Substitutions in a nanobody designed against a Mogibacterium histidine phosphatase family protein

The starting design was a 117-residue nanobody (VHH), modelled mainly against loops of a histidine phosphatase family protein from Mogibacterium. Every structure and binding outcome here came from computation, not experiment.

Target, possibly a single domain: MRLYILRHGQTDLNSEKRFQGHMQTELNDVGIAQSEKVGELLRERGIKFDKIYCSPLERAIKTAEIATSETRDKFIIDDDLTEIDFGINEGRKYEELQGSKNNIFLSPGNYMPPEGGESLETLKFRVKRFLERVRDENDEGNILAVSHGTAIHMMLLYMRGMEFSDLWTEHVGNCNVTVVDIEGWELKIRDDLQIETDKYVK

Starting binder: QVQLVESGGGLVQAGGSLRLSCAASGIEIKNFVLAWYRQDPGKQRALVARIEPNGSTNYDDSVKGRFTISRDNAKNTVHLQMNSLKPEDTAVYYCNADLVQVEIEYWGQGTQVTVSS

Numbering is sequential along each chain, without an antibody scheme. The binder's CDR1 lay against the target's L106 to N110 and S165 to T169, with CDR2 also touching T169. CDR3 reached the target's K17, Y94, F105, L106, H153, H171 and V172. Each mutant was compared with the parent sequence, meaning the best design up to that point. Substitutions always refer to the binder.

1. The first mutant combined E28->Q in CDR1 with V100->R in CDR3. E28 had a backbone-to-backbone hydrogen bond with target L106, rested on S107 and hydrogen-bonded to N110, while V100 had no steady contact. Predicted association improved, and this became the parent sequence. Q28 kept the L106 and S107 contacts but traded N110 for the backbone of G109, and R100 grazed target H171. Either substitution could have been responsible.

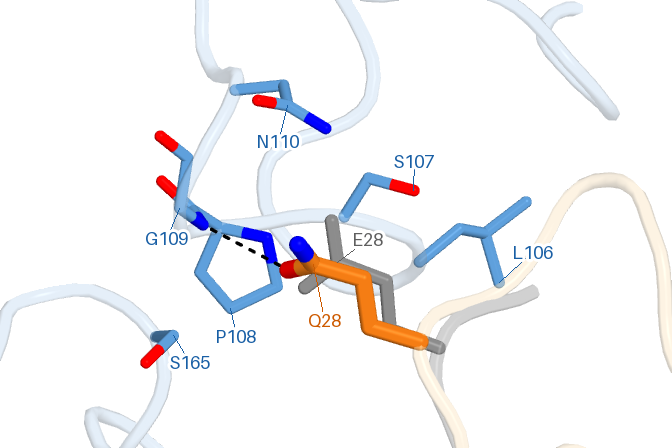
E28->Q beside target L106, S107, G109 and N110, with the old side chain gray, the new one orange and target residues blue. The close-ups each come from a single predicted structure, whose polar contacts are dashed; the text counts only contacts that most of the models share.

2. Next came Q28->N, N31->D and R100->I. Besides the Q28 and R100 contacts just described, CDR1's N31 had hydrogen-bonded to the backbone of target S165, W168 and T169 and leaned on W168. The mutant was predicted to stick far worse than the parent sequence. No reliable pose emerged. Aspartate lacks asparagine's hydrogen-bond donor, which might matter against backbone carbonyls, but that substitution was not isolated.

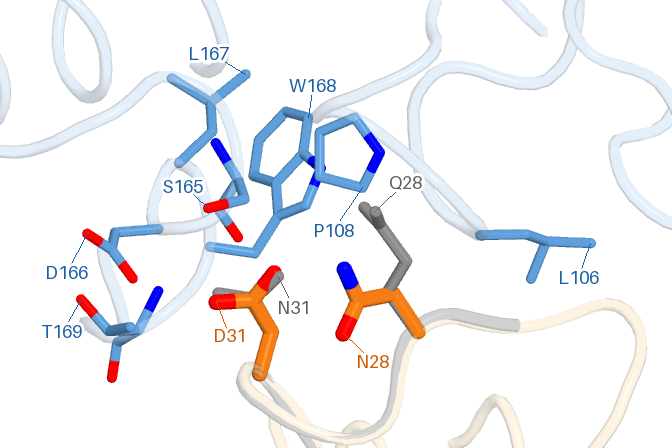
N31->D and Q28->N overlaid on the parent's pose, near target L106 and S165 to T169.

3. K30->R changed a CDR1 lysine that touched and hydrogen-bonded to target S165 and formed a salt bridge with D166. Predicted recognition continued about unaltered, so the parent sequence stayed. Arginine preserved the positive charge and these interactions, which probably explains the tie.

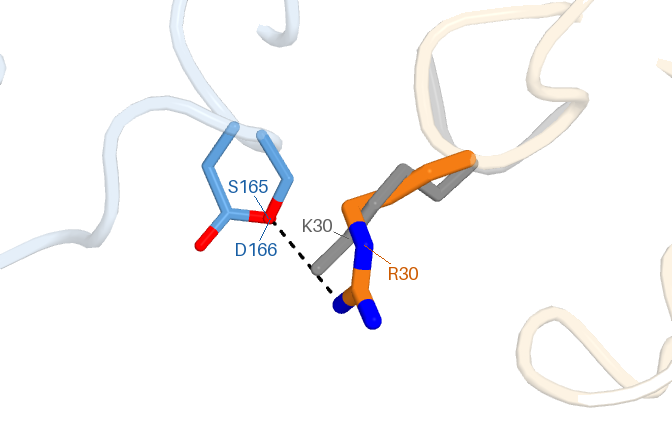
K30->R beside target S165 and D166.

4. R100->A shortened the side chain that grazed target H171. The prediction was a probable impairment, and arginine stayed. A100 had no steady contact, and binder Q101 stopped leaning on target W168. Arginine thus seemed to contribute more than its light touch suggested, perhaps by helping to position the loop.

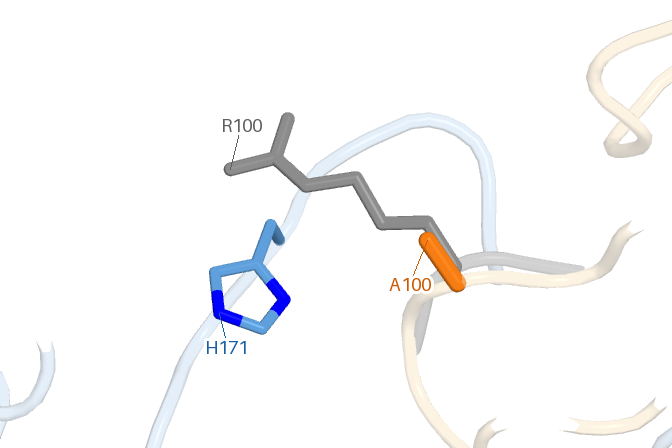
R100->A beside target H171.

5. D98->Y altered a CDR3 residue with no steady target contact. The model suggested more avid binding, and the substitution was carried forward. Y98 made no steady contact either, so the contacts did not explain the gain. Removing a charge or adding an aromatic ring may have favored a useful loop shape.

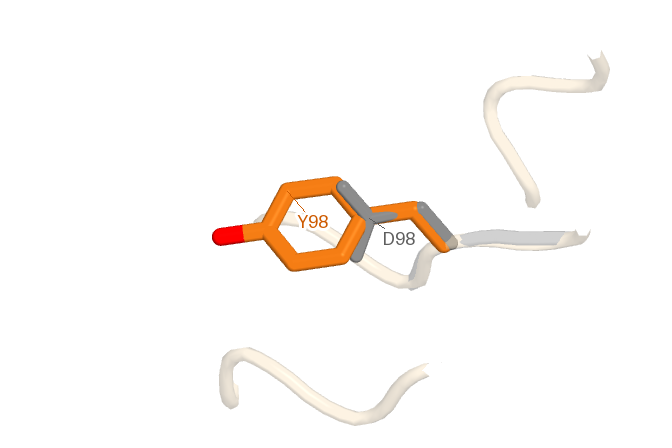
D98->Y, with no target residue close enough to draw.

6. K30->R was tried in the new parent sequence, where lysine still engaged target S165 and D166. Predicted association seemed to hold, and lysine stayed. R30 kept the salt bridge but lost the S165 hydrogen bond, while binder E103 gained a salt bridge to target K202, with no apparent net benefit.

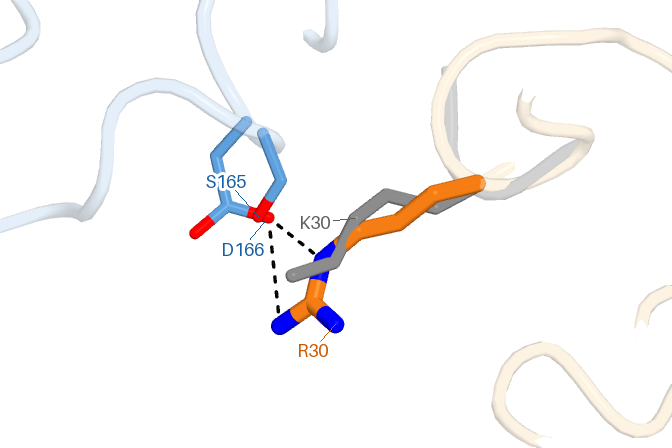
K30->R near target S165 and D166.

7. This mutant carried Q28->E, L99->F and R100->I. Q28 had engaged target L106, S107 and G109, while in CDR3, L99 rested on F105 and R100 now sat against H171. It was predicted to stick far worse than the parent sequence and was dropped. Yet E28 added a bond to target N110, F99 reached W168 and I100 reached Y200. Binder Q101 lost its hydrogen bond to H171, hinting that the bulkier ring or the missing arginine had disturbed CDR3.

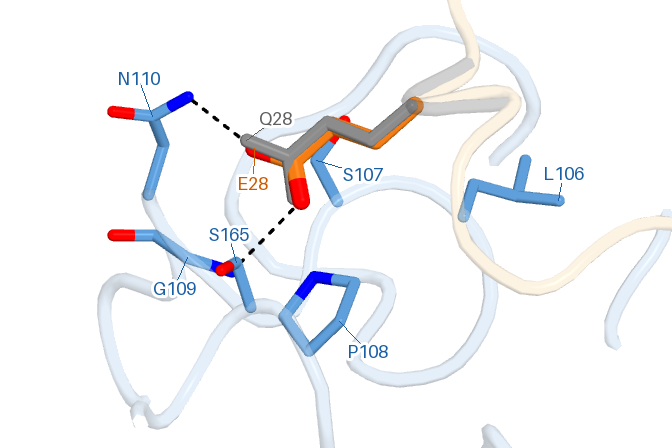
Q28->E beside target L106 to N110 and S165.

8. L34->V trimmed a CDR1 residue with no steady target contact. Recognition was predicted to improve, and this became the parent sequence. V34 stayed off the target too, but binder Q28 gained contact with S165 and E103 formed a salt bridge with K202. This position usually faces the nanobody core, so a smaller side chain may have let the loops settle differently.

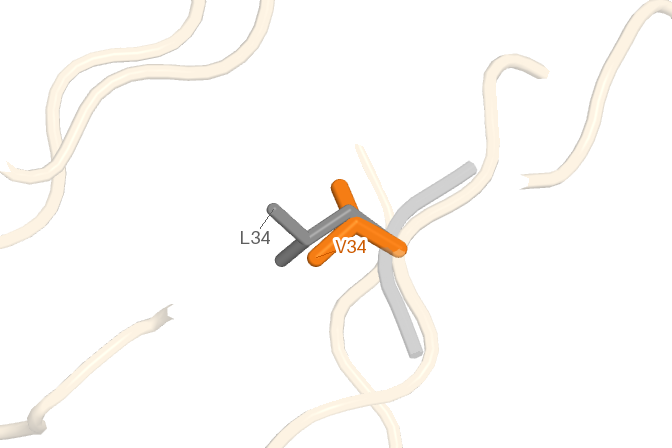
L34->V, with no target residue within drawing range.

9. P53->F, E103->L and Y106->D came together. CDR2's P53 had rested on target T169. In CDR3, E103 had a backbone hydrogen bond with K17 and the K202 salt bridge, and Y106 lay against target L106. A large impairment was predicted, and the mutant was discarded. The model could not place it reliably. Losing a rigid proline, losing a charge pair or putting an acid beside leucine could each have hurt.

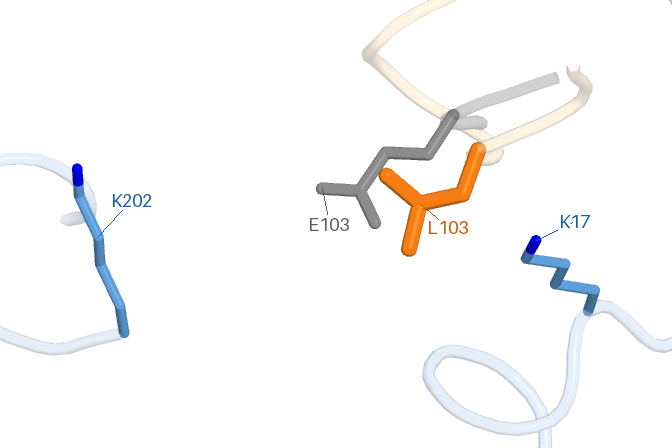
E103->L with target K17 and K202.

10. K30->R was paired with N58->D in CDR2. K30 had engaged target S165 and D166, and N58 had no steady contact. The mutant was expected to bind much as before and was not kept. R30 retained the salt bridge without the S165 hydrogen bond, and D58 stayed off the interface, consistent with little overall change.

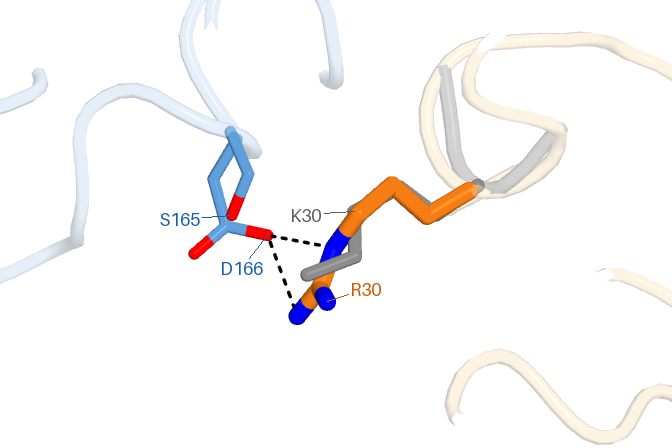
K30->R next to target S165 and D166.

11. K30->R was then made alone, replacing the same lysine at target S165 and D166. Predicted association again held, leaving the parent sequence in place. Arginine touched S165 and paired with D166, so the two basic residues looked interchangeable here.

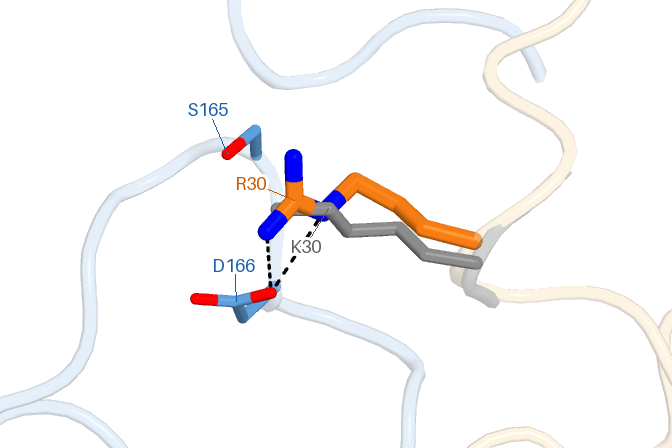
K30->R alongside target S165 and D166.

12. Q28->Y accompanied L99->G. Q28 had engaged target L106, S107, G109 and S165, and L99 had covered F105. This binder was predicted to stick far worse and was set aside. Y28 reached target P108 and N110 but lost the L106 backbone bond, while G99 made no steady contact. Binder N31 also lost its bond to W168, and Y106 left target L106. Both loops had probably lost anchoring.

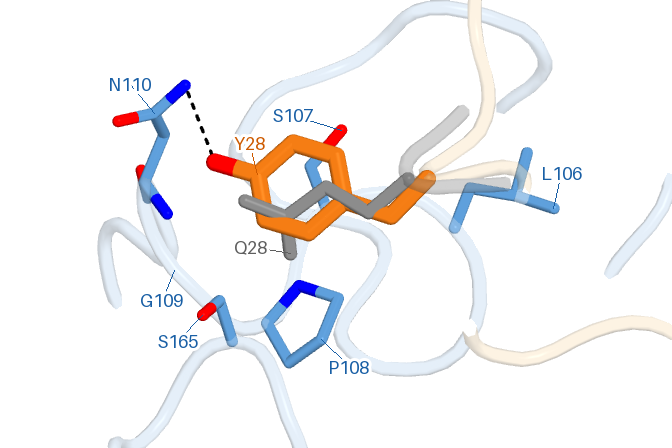
Q28->Y near target L106 to N110 and S165.

13. K30->Q and V33->T in CDR1 were combined with N58->D. Only K30 had steady contacts, with target S165 and D166. Predicted recognition improved, and all three were carried forward. Q30 merely brushed S165, D166 and T169, T33 and D58 stayed off the target, and binder N31 gained contact with D166. The salt bridge was apparently dispensable, though the gain could not be assigned to one substitution.

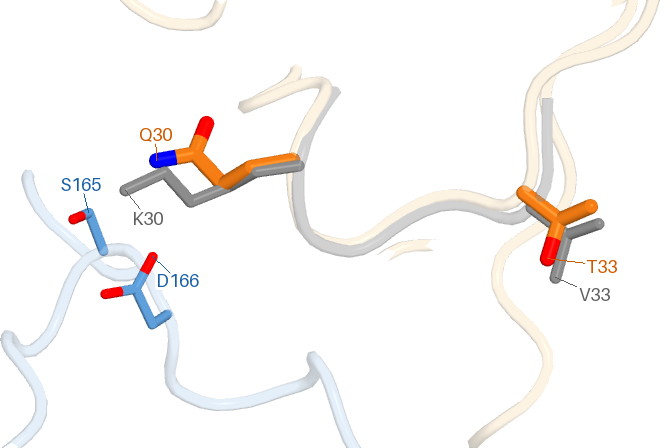
K30->Q and V33->T, with target S165 and D166.

14. L99->F alone enlarged the residue resting on target F105. The prediction was a large impairment, so leucine stayed. F99 touched both F105 and W168, but binder N31 lost contact with D166 and I104 with Y94. The ring probably wedged its neighbors away, which could also account for much of mutant 7's decline.

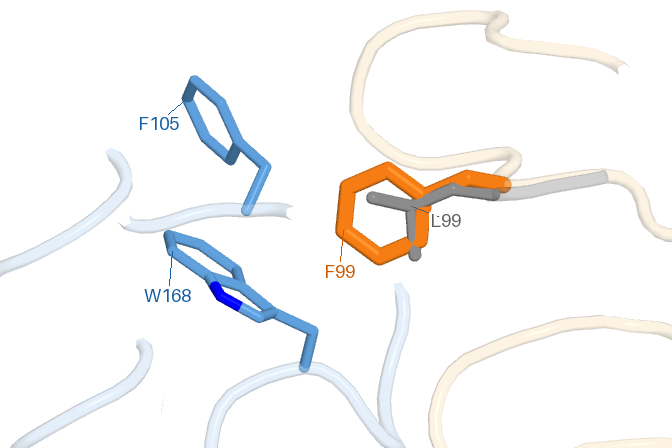
L99->F with target F105 and W168.

15. P53->E, R100->G and Y106->I replaced residues lying against target T169, H171 and L106, respectively. The model suggested far less avid binding, and none was kept. E53 still touched T169, but G100 and I106 had no steady contacts, and binder Q101 lost its H153 hydrogen bond and W168 contact. Despite a new salt bridge from E103 to target K17, CDR3 seemed less well supported.

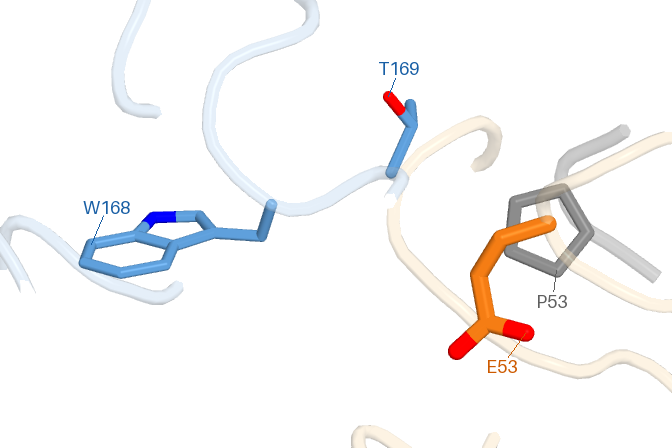
P53->E beside target W168 and T169.

16. I27->K changed the CDR1 residue nestled against target L106. Predicted association deteriorated sharply, and isoleucine stayed. No trustworthy pose was found. Burying a charge against leucine is costly, so this position likely needed a nonpolar side chain.

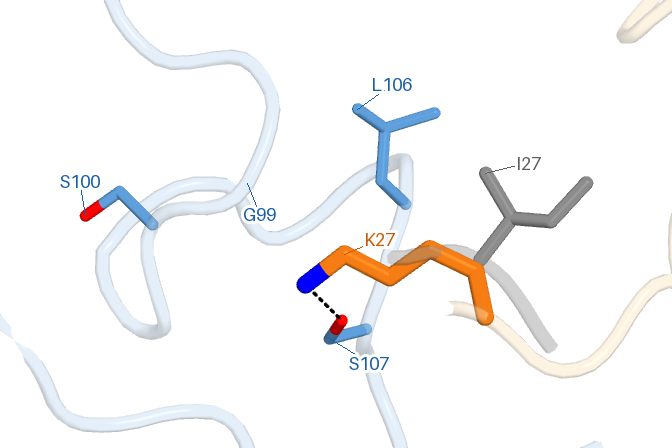
I27->K near target G99, S100, L106 and S107.

17. I27->N, Q28->K and N31->S all fell in CDR1. I27 had touched target L106, Q28 had engaged L106, S107, G109 and S165, and N31 had bonded to the backbone of S165, W168 and T169. The mutant was predicted to stick far worse than the parent sequence and was dropped. N27 still touched L106 and bonded to its backbone, but K28 had no steady contact and S31 only leaned on W168. The lost hydrogen bonds at 28 and 31 plausibly contributed.

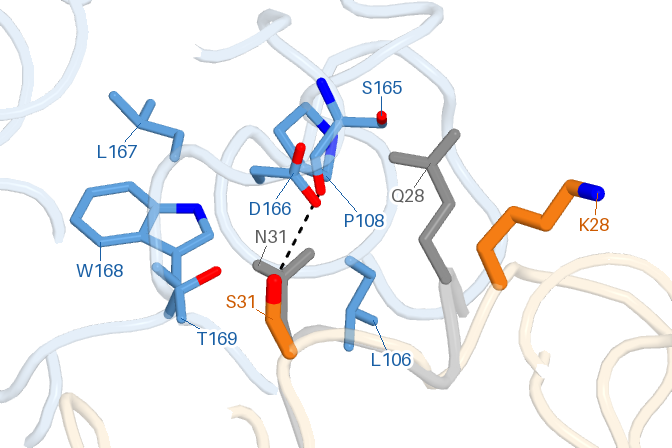
N31->S and Q28->K near target L106, P108 and S165 to T169.

The best design was mutant 13, carrying E28->Q, K30->Q, V33->T, L34->V, N58->D, D98->Y and V100->R. It had a confidently modelled interface and far better predicted binding than the start.

Final binder: QVQLVESGGGLVQAGGSLRLSCAASGIQIQNFTVAWYRQDPGKQRALVARIEPNGSTDYDDSVKGRFTISRDNAKNTVHLQMNSLKPEDTAVYYCNAYLRQVEIEYWGQGTQVTVSS

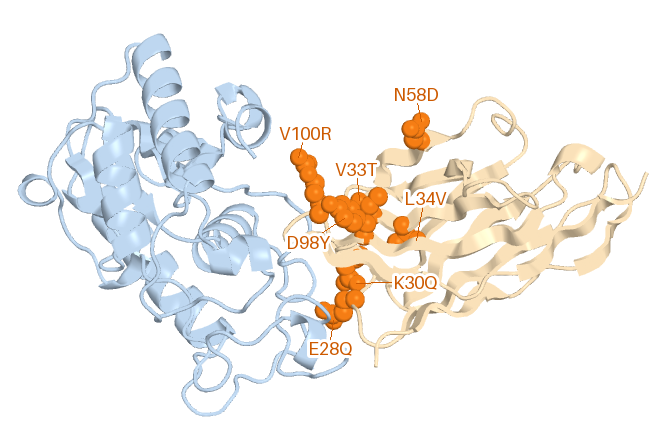
The final complex, target pale blue and binder pale orange, with side chains that differ from the start as orange spheres.

For this target, the predictions favored nonpolar cover of its Y94, F105 and L106, supplied by binder I27, L99, V102, I104 and Y106. They also favored neutral amides that hydrogen-bond to the target: Q28 at the L106 and G109 backbone, N31 at the S165, W168 and T169 backbone, and Q101 at H153, H171 and V172. Q101, V102 and I104 were never varied, and positions 28, 31, 53, 103 and 106 changed only in combinations, so their requirements remained less certain.

Arginine was preferred to alanine at binder position 100, beside target H171, whereas position 30 did not appear to need a positive charge. Away from the interface, Y98 and V34 each improved predicted binding. The clearest things to avoid were lysine at 27, phenylalanine at 99 and alanine at 100, along with combinations that stripped CDR1's hydrogen bonds to the target backbone.